Target, a putative universal stress protein (possibly one domain of it) from an unclassified Halodesulfovibrio: MKPQKILVPIDGSIPSKNAAKYAASLASQNGAKVILLHVYGPISQLLSGKGLQLVKEELSGHAEKLLQEYKVLLEDCGASVTTISRAGGTGNVILNVADEIGCDLIVMGSRGHSAIEGAIMGSVAIKVLHGAKCPVLVTRQLREYYPDQACFV

Starting binder, a 65-residue minibinder: MKIYFEIDYEKYTLFLRIEDDDGDDFVAAYMPFDKEEELSEELIEKFKELAKIALNLANLIFKRR

The two are predicted to dock like this:
């Protein structure tokens, strides 16, 4: 297989940054596109109207800033990088977006910020593996291995 | 480097896991397949390509750079 559309969930953690660098290096080699996804929320169902809109705007603004940081991180890798942010439960959103965009590979870290030290797989990674309809590559690398200015390889 | 491979016929998934010697870092690759597609030549070739990607990443990660 030669992946053409690679989905990379990100949350600002070292594993997700490393996963994004791996995906960008692979995409550069294949002329493929990287789609970065940040999931925020979920947003309380008790909110409605103006309150809901204000919370959505605040959370989506933070998501856009994080996604822009990853675009900068990857800018020298030679891959086409686009971004998506969505509200919802992280695992379900990843699966829904994967179907929506028709990605042919998901590259993700095994754990995010909230993972307990010593756990092999985070709950999000497990949920994605159970529901994905395309191949999934999961990596665990806890230390930032590559400097910001250098792409993977 | 330790390598584990499994076919899960209940979840219809080919699974490859590559660990460094002390088990702290790993690369894992998962490929779902359809019930009717099991063990086809096409499926095996797709999985071999994914496994090559996973092994290349593992070699880069585990070479202690």

The site centered on a target strand running from Val136 to Gln141. The binder's third strand paired with it through backbone hydrogen bonds, while the binder's helix lay against target Met1, Pro3, Tyr22 and Leu26. Structures and outcomes alike were computed, each effect reflecting how a modelled interface was rated. Every variant was made from, and compared with, the best design so far, called the parent sequence.

K11R/R65L left predicted binding about the same. In a binder loop, Arg11 rested against target His130 where lysine had made a hydrogen bond, and Leu65 gave up arginine's contacts with target Tyr145. Neither substitution was kept.

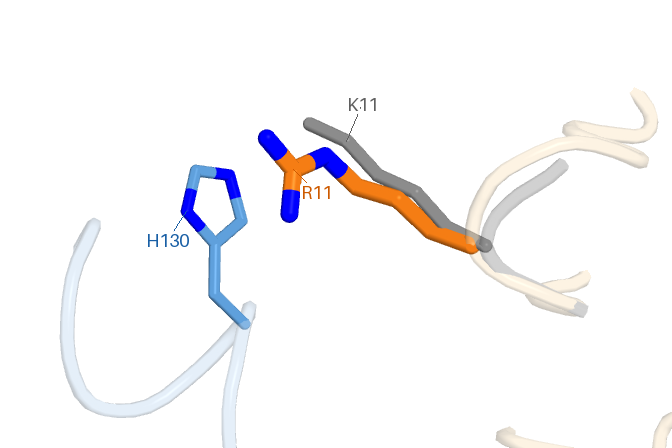
K11R beside target His130, with the old side chain gray, the new one orange and target residues blue. Dashes in these pictures mark polar contacts in a single prediction; the description keeps to bonds found in a majority of the models.

A29P/Y30F/L50D/I61Y came out far behind in the prediction, and no reliable bound structure emerged. Proline lacks an amide hydrogen and may have distorted the pairing strand, while Asp50 put a charge where leucine had touched the nonpolar target residues Met1 and Pro135. The blame could not be apportioned.

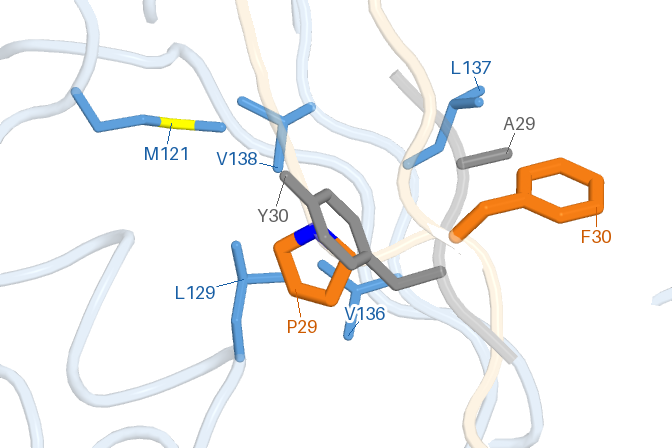
Y30F and A29P, laid onto the parent's pose, near target Met121, Leu129 and Val136 to Val138.

K11R/F26R/A28L/P32K was predicted to weaken binding greatly, and the model could not place the binder with confidence. Three substitutions fell in the pairing strand. Among them, Arg26 replaced a ring that had lain against target Arg140, so repulsion between like charges may have contributed.

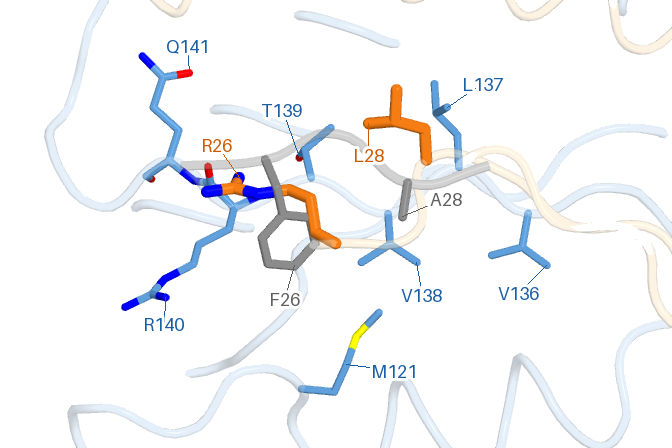
F26R and A28L, laid onto the parent's pose, near target Met121 and Val136 to Gln141.

With I61L, computed binding went up. Isoleucine in the binder's helix had touched target Tyr22 and Gln141, whereas leucine reached Asn18, Thr139 and Gln141. Binder Asp20 and Asp22 also gained salt bridges to target Arg143. Leucine branches farther from the backbone, which probably let the helix seat better. This variant became the parent sequence.

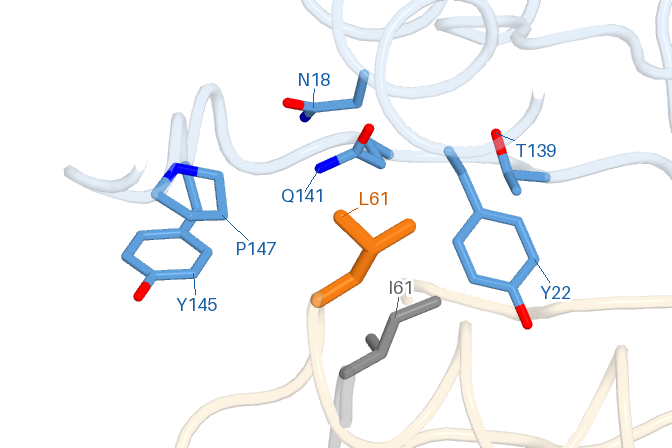
I61L among target Asn18, Tyr22, Thr139 and Gln141.

D24I/D25Y/A29P/R65Q was expected to hurt badly and yielded no dependable pose. Binder Asp24 and Asp25 had contacted target Arg140, Gln141 and Leu142, while Arg65 had no lasting contact. Losing Asp25 and again placing proline in the strand were both plausible causes.

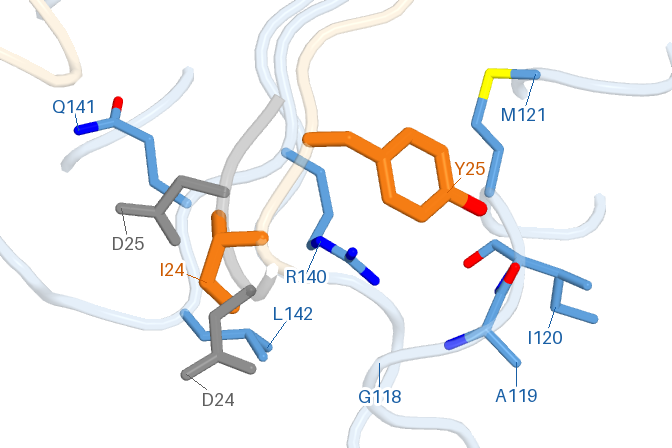
D25Y and D24I, laid onto the parent's pose, near target Met121, Arg140, Gln141 and Leu142.

Computed binding fell steeply with D24N/D25S/Y30F/I53V. Binder Asn24 only grazed target Arg140, Ser25 bonded to Gln141 instead of the Leu142 backbone, and Phe30 lost Met121. Val53 kept isoleucine's helix contacts. Binder Asp20 also lost its salt bridge to target Arg143, suggesting that the loop had loosened.

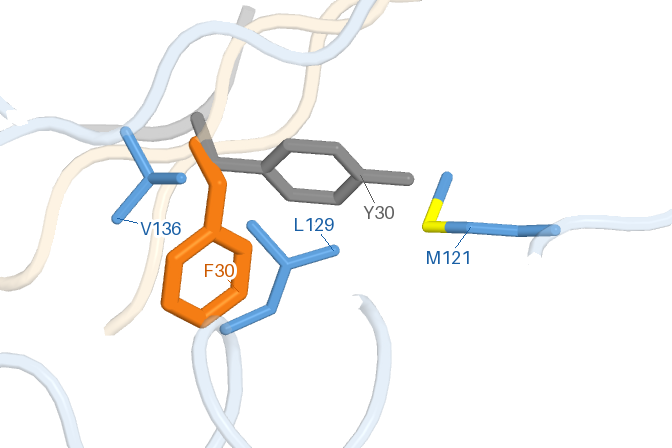
Y30F near target Met121, Leu129 and Val136.

Y30S/M31F came out well behind in the prediction. On the pairing strand, Ser30 traded contact with target Met121 for a hydrogen bond to the Leu129 backbone, and Phe31 added Met1 to its contact with Pro135. Both salt bridges to target Arg143 disappeared, a distant loss that the local contacts did not explain.

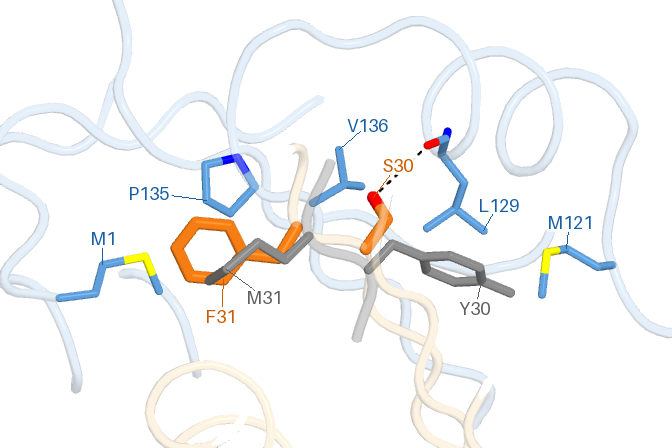
Y30S and M31F near target Met1, Met121, Leu129, Pro135 and Val136.

R17E/D20L/D22S/L60D was predicted to weaken binding. The binder's loop lost the two carboxylates that had paired with target Arg143, and Asp60 scarcely reached Phe152, where leucine had lain against both that ring and Tyr22. The pose shifted and binder Glu17 bonded to target Ser114, apparently too little compensation.

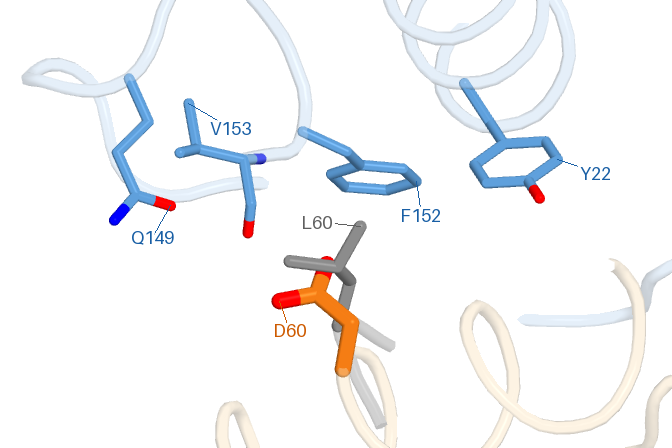
L60D near target Tyr22 and Phe152.

K11R/F26E/Y30S/L57M came out ahead in the prediction. Binder Glu26 kept its backbone pairing with target Arg140 and added a salt bridge to it. Ser30 again bonded to the target's Leu129 backbone, Met57 extended leucine's helix contacts to Ala19, and Arg11 only brushed His130. The complementary charge was a plausible source of the gain, although no substitution was isolated. All four entered the parent sequence.

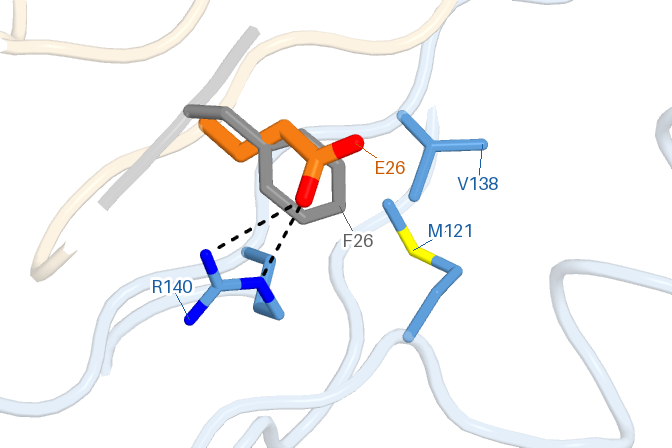
F26E near target Met121, Val138 and Arg140.

With E26S/S30D, computed binding went down sharply. Both binder positions kept their backbone pairing, but Ser26 lost the salt bridge to target Arg140, and Asp30 lost the hydrogen bond to the Leu129 backbone. Aspartate normally cannot donate to a carbonyl, and its charge probably suited that nonpolar neighborhood poorly.

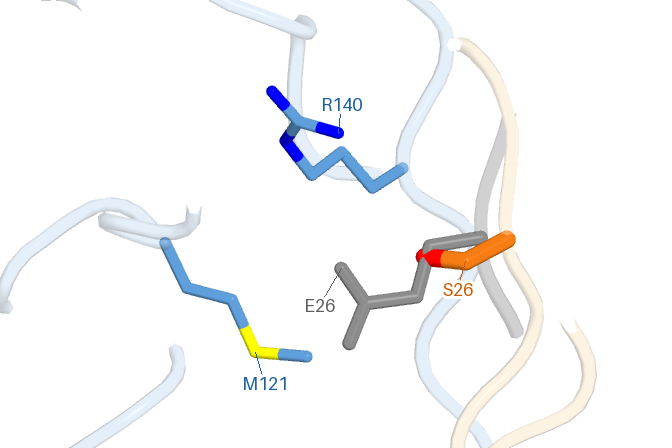
E26S near target Met121 and Arg140.

T13L/D24L was expected to help. On the binder's second strand, Leu13 lay against target His130, where threonine had only grazed Leu129. In the loop, Leu24 gave up a salt bridge to target Arg143 but covered Leu142 and Arg143, while binder Asp20 regained its bridge. Added nonpolar contact may thus have come at little electrostatic cost. Both substitutions passed into the parent sequence.

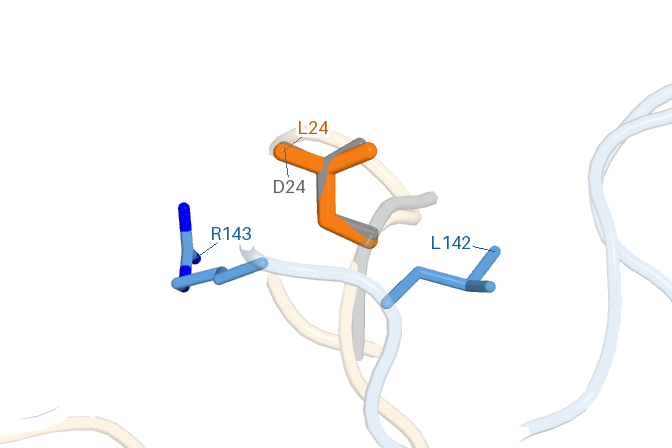
D24L beside target Leu142 and Arg143.

A28K made little difference to computed binding. Lysine preserved the strand's backbone pairing with target Val138 and reached Met121 and Leu129, but binder Asp25 lost its contacts with target Tyr146. Gains and losses may have cancelled, and alanine was retained.

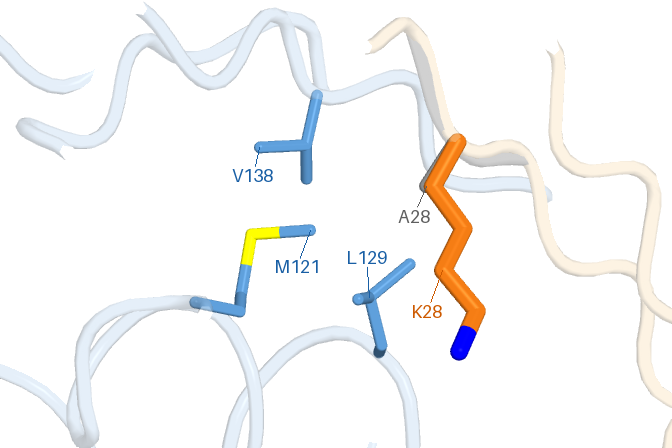
A28K near target Met121, Leu129 and Val138.

K46Y/M57F came out level in the prediction and was not kept. In the binder's helix, Tyr46 lay against target Met1, which lysine had hardly touched, and Phe57 added Asn18 to methionine's contacts. Binder Ile53 and Leu61 lost target Pro3 and Phe152, respectively, so the rings seemed to redistribute the packing without improving it.

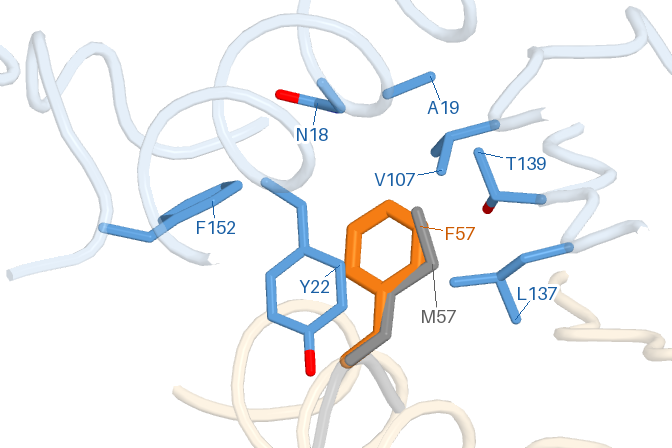
M57F among target Asn18, Ala19, Tyr22, Leu137 and Thr139.

D25T/L60F was predicted to weaken binding severely. Binder Asp25 had formed a salt bridge with target Arg143 and hydrogen bonds with Tyr146 and the Leu142 backbone, but threonine kept only the contact with Gln141. Phe60 touched more of the target than leucine had, adding Lys21, Tyr145 and Val153. The lost polar network was the likelier cause, though the ring could also have disturbed the helix.

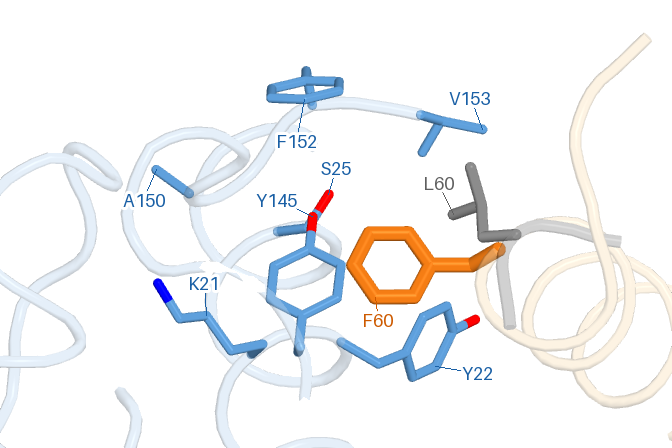
L60F among target Lys21, Tyr22, Tyr145, Phe152 and Val153.

L50F left computed binding essentially unchanged. The ring kept target Met1 and Pro135 and added Leu137, while binder Ile53, one helical turn away, lost target Pro3 and Leu26. Extra bulk again appeared only to exchange contacts, and leucine stayed.

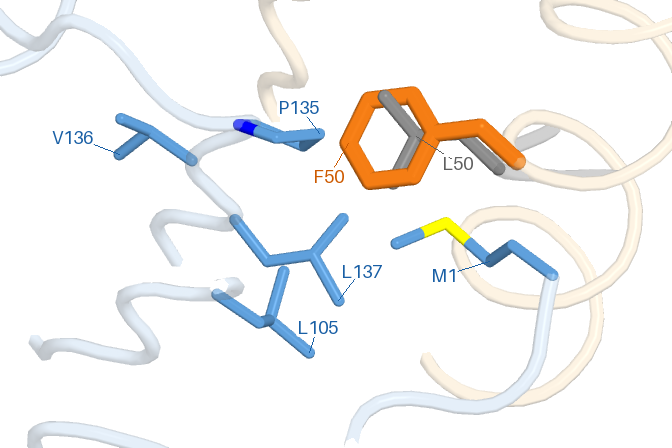
L50F near target Met1, Pro135 and Leu137.

F15Y was expected neither to help nor to hurt. Either ring on the binder's second strand lay against target Leu129, and the added hydroxyl made no hydrogen bond to the target. The parent sequence stood.

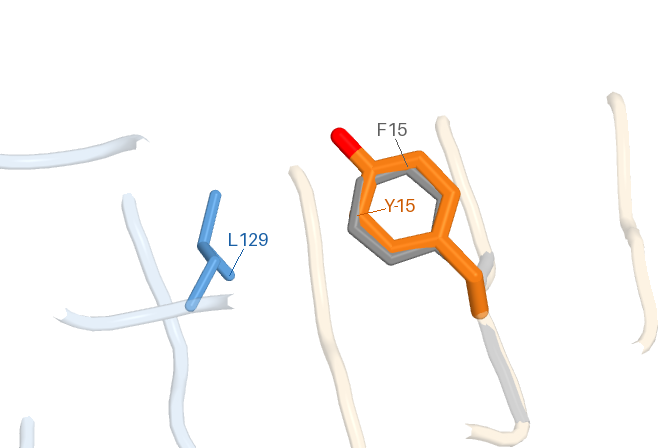
F15Y beside target Leu129.

The best design carried K11R/T13L/D24L/F26E/Y30S/L57M/I61L and came out far ahead of the start, with a confidently predicted interface.

Final binder: MKIYFEIDYERYLLFLRIEDDDGLDEVAASMPFDKEEELSEELIEKFKELAKIALNMANLLFKRR

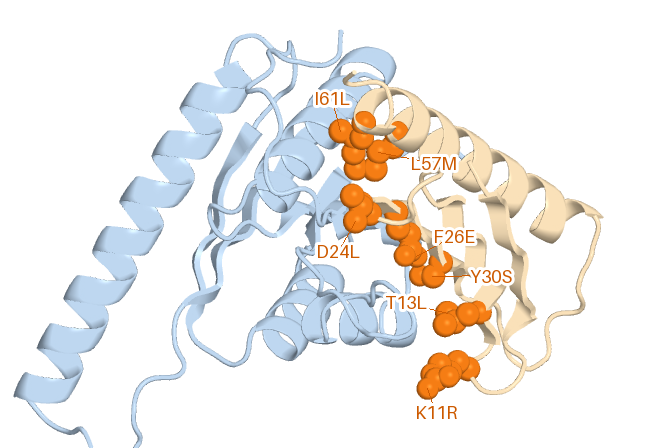
The whole final complex, with the target pale blue, the binder pale orange and side chains that differ from the start as orange spheres.

The predictions favored a binder whose residues 26, 28 and 30 paired through the backbone with target Arg140, Val138 and Val136. Acidic side chains at binder positions 20, 22, 25 and 26 complemented target Arg143 and Arg140, and every variant that replaced Asp25 fell far behind, though always with other substitutions present. Leucine fitted binder positions 13 and 24. Serine at 30 supplied a hydrogen bond, but appeared in both an improved and a much poorer variant.

On the binder's helix, the predictions favored aliphatic side chains at 50, 53, 57, 60 and 61, covering the target surface around Met1, Tyr22, Leu137, Thr139 and Phe152. Leu61 was the only substitution predicted to help when tested alone, and larger rings on this face brought no computed gain. The features to avoid, all inferred from combined substitutions, were proline within the pairing strand, positive charge at 26, and aspartate at 30, 50 or 60.